# Substitutions in a minibinder against a Methanomicrobiales zinc-binding protein

The target is a zinc-binding protein from Methanomicrobiales.

Target sequence: MHLDSDTALVTCSGISNTGKLTTKVSDALHRRCPGIIECSLAARSDPEKLRDVLAHAKRIVIIDGCSDCCGRKKLKEHGYDPDIHVIATECGIVKNGMEDPRFDEIELLTSVVREKLR

Starting binder sequence: GLKFKKIIFSENASEKFKEIMNDLAYYVVDQSKEKGLSPKETHEEFVKETKEFLERTGINLKVKEAKQDGDKILKLKIGKHKIKVEFIPEN

Predicted complex (target, then binder):
């Protein structure tokens, strides 16, 4: 099964360039993959909302900005593991302070995640 | 500011190219809103971001022409592709 309409997307959504990147990639995926991502939210969202989303998702996707894996750690605190875990810095994106992410970085990471959703 | 309306392609373009150009339009409108850019500056930003994207990703296409037609329309020639980017004034 290469597509699932009950996919939950969780993003790190931190303040670093790579954290901001995860938020922008979520926006791009919603536009490119209509009907595939049921819900998306930041890992730092309201814990009860996060728990409800995770409990009802058939597939969990996490996008972290860097190897600190803040999103993955938060998921594990709720007793869940992701089905797909993408780390921006492992895709060749350089963590660089709090600068705004470039469009080429957004496109690269969006493409990586979309390929994994197939 | 401007909102993005749509992009019209004058010939068949791959779905991937269309998706990228649409995402670029949303990205540029968001940046323009954050920076308070005029419509003219928003069009210039779109052209700049297109050129930078093609260069950084090594895609073998060049922006050959860029013409603004009022605040609402930006026409580009990217390789063999002629595209029209349509915007809506925010008000």
């Amino acid at each position: 099964m290469h597509l699932d309409s009950d996919t939950a997307l969780v993003t790190c959504s931190g303040i670093s360039n790579t954290g901001k990147l995860t938020t922008k990639v979520s926006d791009a995926l919603h536009r490119r993959c209509p009907g595939i991502i049921e819900c998306s939210l930041a890992a730092r969202s309201d814990p009860e909302k996060l728990r409800d989303v995770l409990a009802h998702a058939k597939r969990i996707v996490i996008i972290d900005g860097c190897s600190d894996c803040c999103g993955r750690k938060k998921l594990k605190e709720h007793g869940y593991d992701p089905d797909i875990h993408v780390i921006a810095t492992e895709c060749g994106i350089v963590k660089n302070g709090m600068e705004d992410p470039r469009f080429d970085e957004i496109e690269l990471l969006t493409s990586v995640v979309r390929e994994k959703l197939r | 500011g401007l909102k993005f309306k749509k992009i019209i392609f004058s010939e068949n373009a791959s779905e991937k190219f269309k998706e990228i150009m649409n995402d670029l339009a949303y990205y540029v409108v968001d940046q323009s809103k954050e920076k308070g850019l005029s419509p003219k500056e928003t069009h210039e930003e779109f052209v700049k971001e297109t050129k930078e994207f093609l260069e950084r990703t090594g895609i073998n296409l060049k922006v050959k022409e860029a013409k603004q037609d009022g605040d609402k329309i930006l026409k580009l020639k990217i390789g063999k592709h002629k595209i029209k980017v349509e915007f809506i004034p925010e008000n």

All structures and binding effects described here are computational predictions, not laboratory measurements.

## 1. Binder positions 19 and 53

The first mutant changes E to K at position 19 and F to L at position 53. Predicted binding is greatly reduced relative to the starting design, which remains the incumbent. K19 loses the salt bridge to target R114 and approaches the similarly positive R32. The smaller L53 still touches target F103 but no longer reaches D104 or E107.

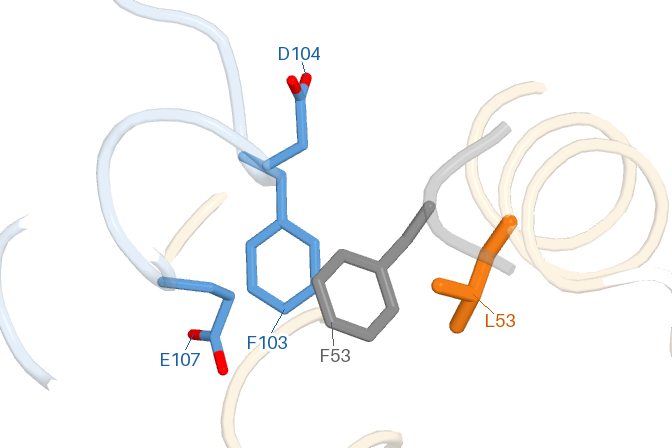
F to L at position 53 beside target F103, D104 and E107, with the old side chain gray, the new one orange and target residues blue. These views use one predicted model apiece and draw its polar contacts as dashes; the text counts only contacts that most of the models share.

## 2. Binder positions 34 and 53

Changing E to G at position 34 and F to V at position 53 is computed to be unfavorable. Glycine removes a negative charge near target D100, but valine, like leucine, touches only target F103. The lost aromatic surface may outweigh any relief of repulsion.

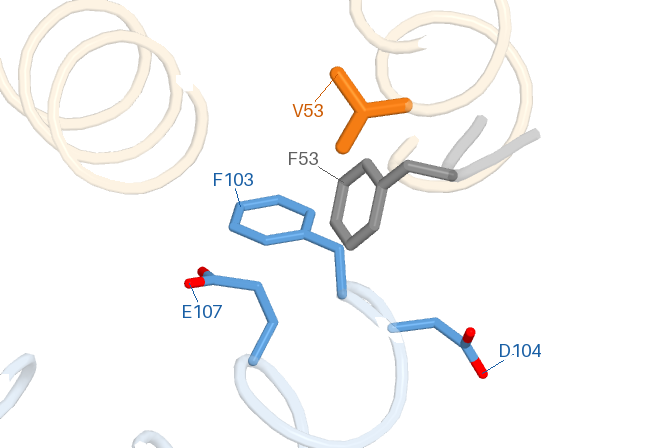
F to V at position 53, with target F103, D104 and E107.

## 3. Binder positions 24 and 56

With L to M at position 24 and R to H at position 56, the modelled interaction gets weaker. M24 preserves the contact with target F103. H56 still lies against target R102 and D104, but a hydrogen bond replaces the salt bridge to D104, a plausible cost.

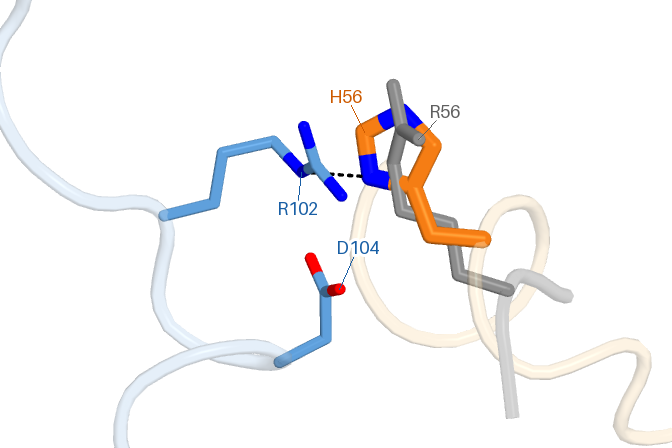
R to H at position 56, with target R102 and D104.

## 4. Binder positions 24 and 26

Substituting L to F at position 24 and Y to Q at position 26 reduces predicted binding. The positions keep their respective target partners, F103 and R31, while binder F53 loses contact with target E107. These contacts offer no clear explanation.

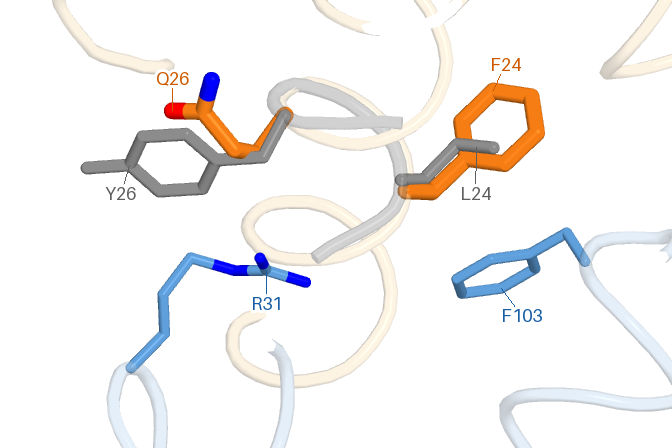
L to F at position 24 and Y to Q at position 26, with target R31 and F103.

## 5. Binder positions 19 and 20

The pairing of E to K at position 19 and I to V at position 20 is computed to be highly unfavorable. The binder cannot be placed reliably, so its new contacts are unknown. The substitutions reverse the charge that paired with target R114 and shorten a side chain that rested against target F103 and E107.

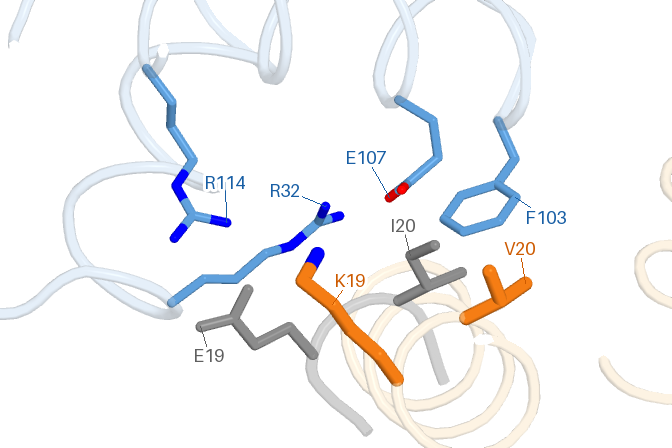
E to K at position 19 and I to V at position 20, with target R32, F103, E107 and R114.

## 6. Binder positions 19 and 27

This mutant carries E to M at position 19 and Y to D at position 27. The modelled interaction gets much weaker, and the binding geometry is uncertain. Methionine cannot reproduce the salt bridge to target R114. Aspartate is probably too short and polar to replace Y27, which hydrogen-bonded to the target's P101 backbone and covered its F103 and I106.

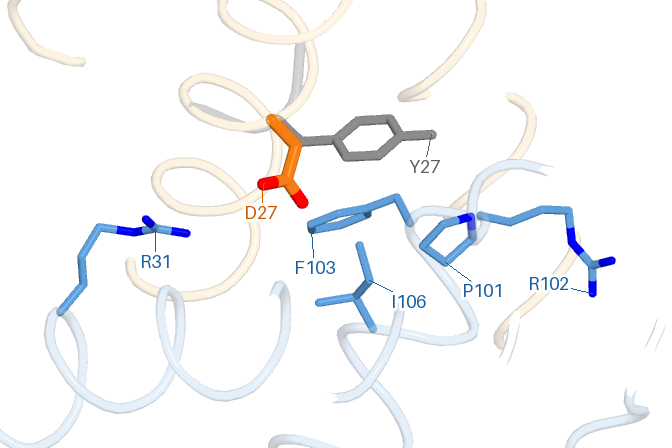
Y to D at position 27, overlaid on the incumbent's pose, with target P101, F103 and I106.

## 7. Binder positions 19 and 20

After E to P at position 19 and I to F at position 20, predicted binding is sharply reduced. Proline gives up the salt bridge to target R114 and may distort the binder's first helix. The bulkier F20 meets target F103 but not E107.

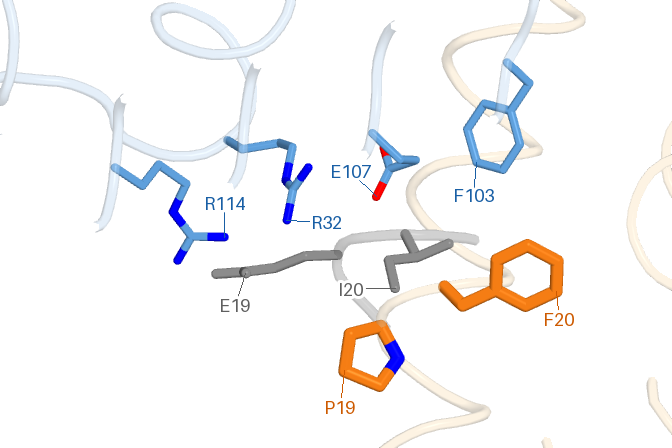
E to P at position 19 and I to F at position 20, with target R32, F103, E107 and R114.

## 8. Binder positions 24 and 56

Combining L to N at position 24 with R to L at position 56 is computed to be very unfavorable. No dependable binding arrangement emerges. Asparagine puts a polar group where leucine met target F103, and L56 has no charge to pair with target D104; either could contribute.

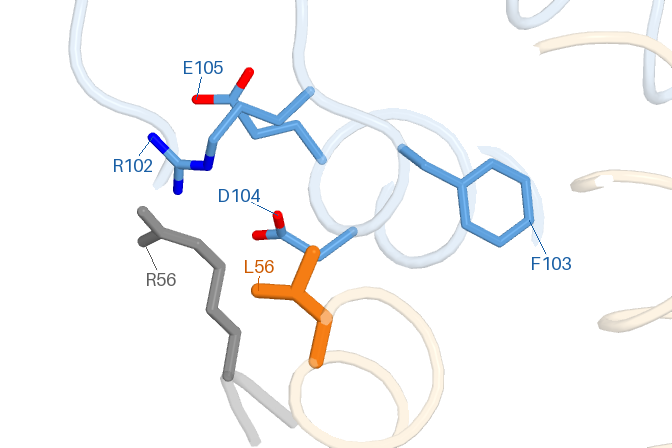
R to L at position 56, overlaid on the incumbent's pose, with target R102 and D104.

## 9. Binder positions 24 and 31

The substitutions L to A at position 24 and Q to Y at position 31 weaken the modelled interaction. Position 31 only grazes target D100 either way. A24 still touches target F103, but presumably buries less of the ring. A new salt bridge from binder K35 to target D100 does not compensate.

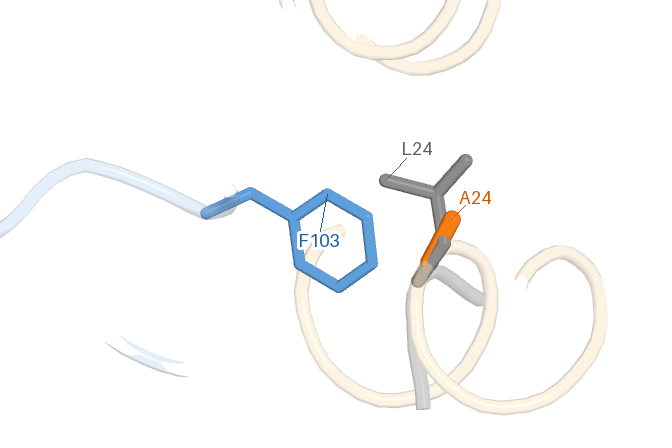
L to A at position 24, with target F103.

## 10. Binder positions 11 and 26

With E to D at position 11 and Y to H at position 26, predicted binding is improved, and this mutant becomes the incumbent. Loop position 11 makes no lasting target contact before or after, and H26 lies against target R31 as tyrosine did. The contacts leave the gain unexplained.

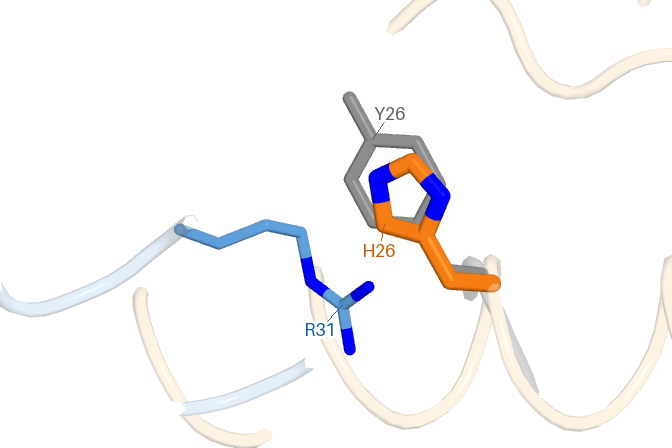
Y to H at position 26, with target R31.

## 11. Binder positions 26 and 31

Reverting H to Y at position 26 while changing Q to E at position 31 makes the modelled interaction much weaker. Y26 touches target R32 as well as R31. E31 loses the faint contact with target D100, and binder Y27 separates from target R102. Repulsion between the new carboxylate and D100 may be responsible.

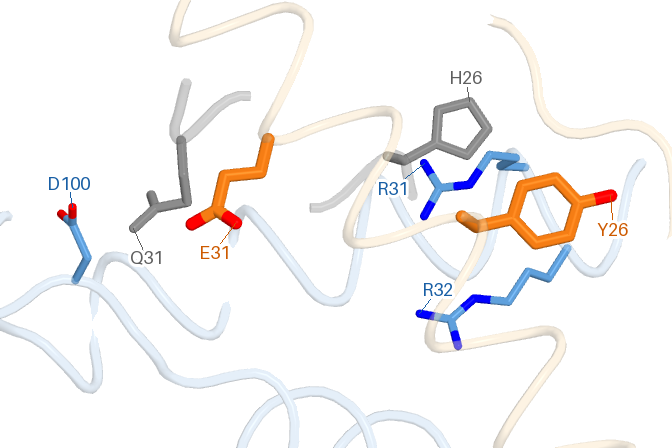
H to Y at position 26 and Q to E at position 31, with target R31, R32 and D100.

## 12. Binder positions 4 and 30

Together, F to Y at position 4 and D to E at position 30 are computed to be favorable, and both are carried forward. Strand position 4 has no persistent target contact. E30 keeps the salt bridge that aspartate makes with target K24 in the incumbent. Its extra length may ease that pairing, although it also nears the target's acidic D27.

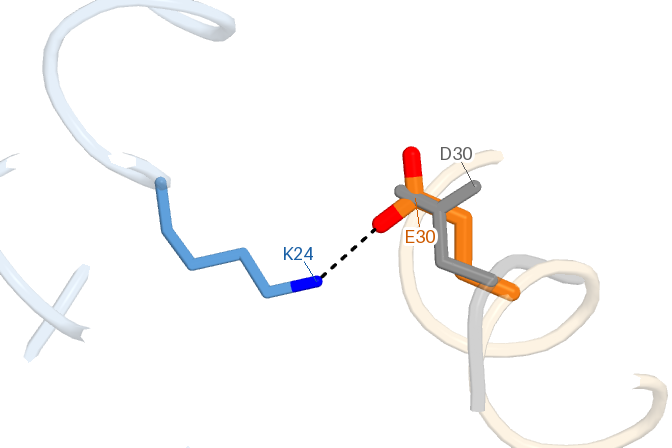
D to E at position 30, with target K24.

## 13. Binder positions 22 and 56

This mutant has N to L at position 22 and R to Q at position 56. Predicted binding is greatly reduced, and the binder's placement is unresolved. N22 only brushed target R31, so removing the charge that paired with target D104 seems the likelier cause.

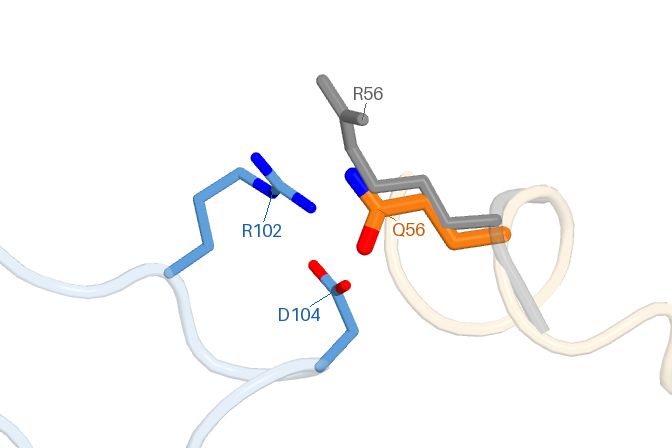
R to Q at position 56, overlaid on the incumbent's pose, with target R102 and D104.

## 14. Binder positions 34 and 52

On changing E to K at position 34 and E to Q at position 52, the modelled interaction gets stronger, giving a new incumbent. K34 replaces a like-charge approach to target D100 with a salt bridge. Position 52 has no stable target partner, so the charge reversal is a plausible explanation, though it is not tested alone.

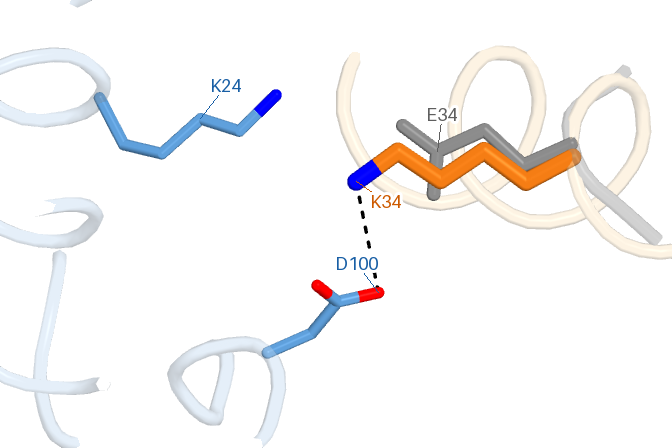
E to K at position 34, with target K24 and D100.

## 15. Binder positions 19 and 26

Introducing E to R at position 19 and H to N at position 26 is computed to be unfavorable. R19 pairs with target E107 instead of R114, but brings positive charge beside target R32, which loses its salt bridge to binder D23. N26 also gives up the contact with target R31.

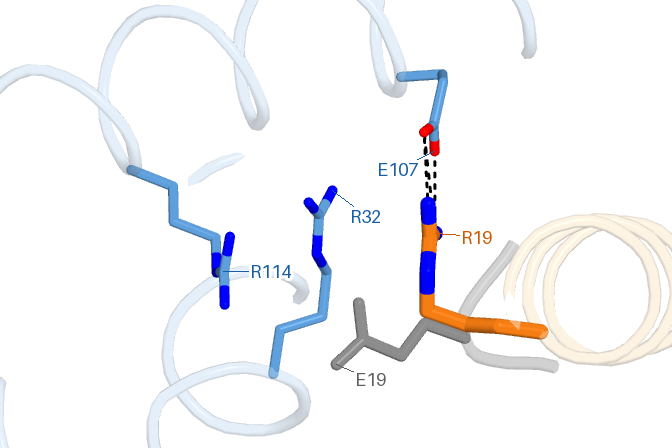
E to R at position 19, with target R32, E107 and R114.

## 16. Binder positions 26 and 72

With H to Y at position 26 and K to D at position 72, predicted binding is essentially unchanged, and the incumbent stays. Either ring rests against target R31, and loop position 72 makes no consistent target contact. This tolerance of tyrosine suggests that E31 was the main liability in mutant 11.

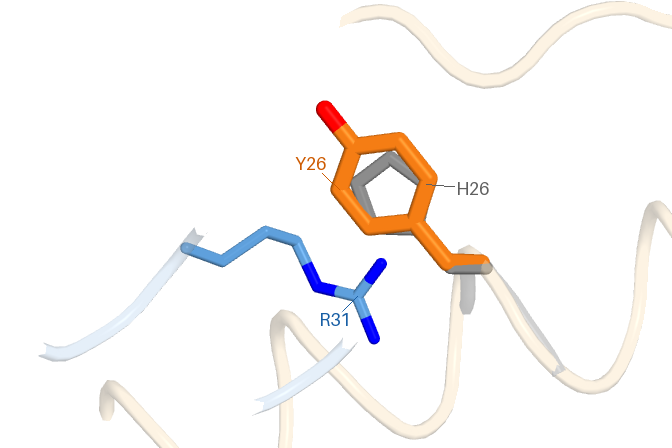
H to Y at position 26, with target R31.

## 17. Binder positions 24 and 34

Exchanging L to I at position 24 and K to E at position 34 leaves the modelled interaction far weaker. I24 still meets target F103, while E34 pairs with target K24 instead of D100. Although binder K35 takes over that bridge to D100, binder I20 loses target F103 and binder R56 loses its salt bridge to target D104, suggesting a wider disturbance.

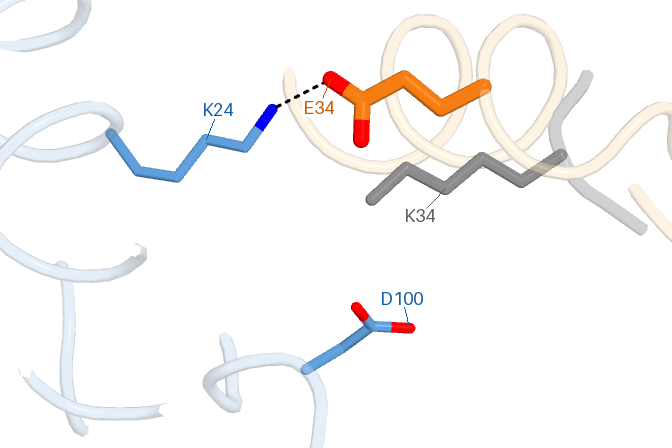
K to E at position 34, with target K24 and D100.

## 18. Binder positions 24 and 56

The combination of L to D at position 24 and R to Q at position 56 is computed to be strongly unfavorable. The binder docks differently: D24 leaves target F103 for I15 and a salt bridge with R44, and Q56 leaves target R102 and D104 for T23. Losing both a hydrophobic contact and a charge pair probably disfavors the original site.

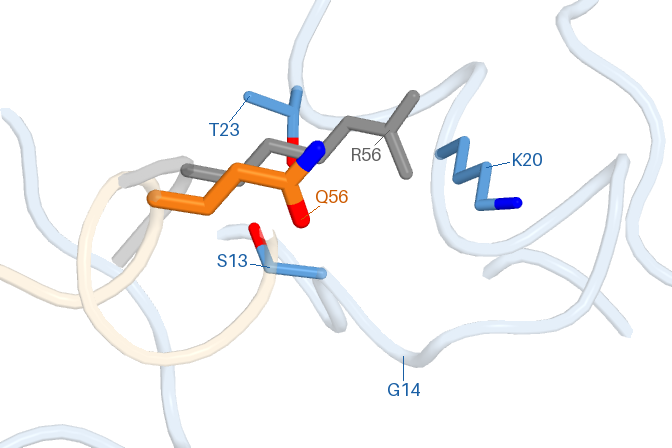
R to Q at position 56, with the incumbent overlaid on the new pose beside target S13, G14, K20 and T23.

## 19. Binder positions 19 and 57

Following E to W at position 19 and T to S at position 57, predicted binding is reduced. Tryptophan lies against target R32 and R114 but cannot form glutamate's salt bridge, the likelier source of the loss. Position 57 only skims target D104 in both designs.

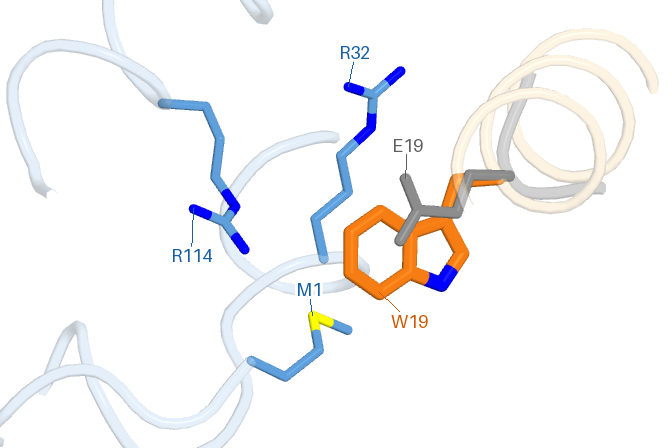
E to W at position 19, with target M1, R32 and R114.

## Final design

Mutant 14 is the best design overall, with predicted binding much improved over the start. It carries Y4, D11, H26, E30, K34 and Q52, accumulated from mutants 10, 12 and 14.

Final binder sequence: GLKYKKIIFSDNASEKFKEIMNDLAHYVVEQSKKKGLSPKETHEEFVKETKQFLERTGINLKVKEAKQDGDKILKLKIGKHKIKVEFIPEN

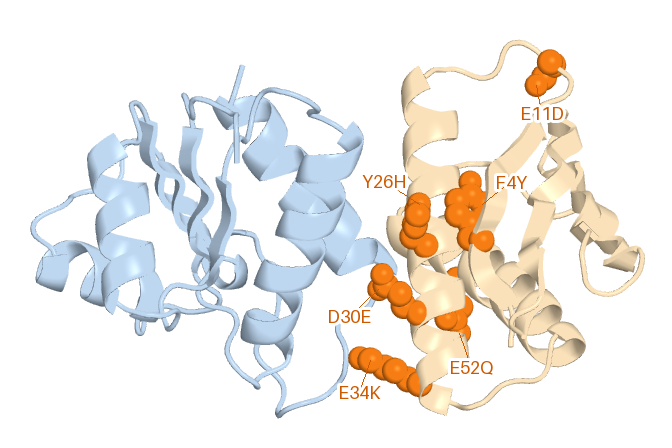
The final complex, with the target pale blue, the binder pale orange and side chains that differ from the start as orange spheres.

## What the target wants from a binder

The predictions favor hydrophobic side chains around target F103: I20, L24 and Y27 from the binder's first helix and F53 from its second. Y27 also supplies a hydrogen bond to the target backbone at P101.

Around this patch, they favor complementary charges. Binder E19 pairs with target R114, binder D23 with target R31 and R32, and binder E30 with target K24. The binder's basic K34 and R56 meet target D100 and D104, respectively. A histidine or tyrosine ring at position 26 suits target R31, and the binder's neutral Q31 hydrogen-bonds to target D100 in the final model.

The predictions argue against removing the acid at position 19 or the arginine at 56, shrinking F53, replacing I20 or L24 even conservatively, and placing acids at 24, 27, 31 or 34. Because every mutant carries two substitutions, these single-position preferences remain inferences.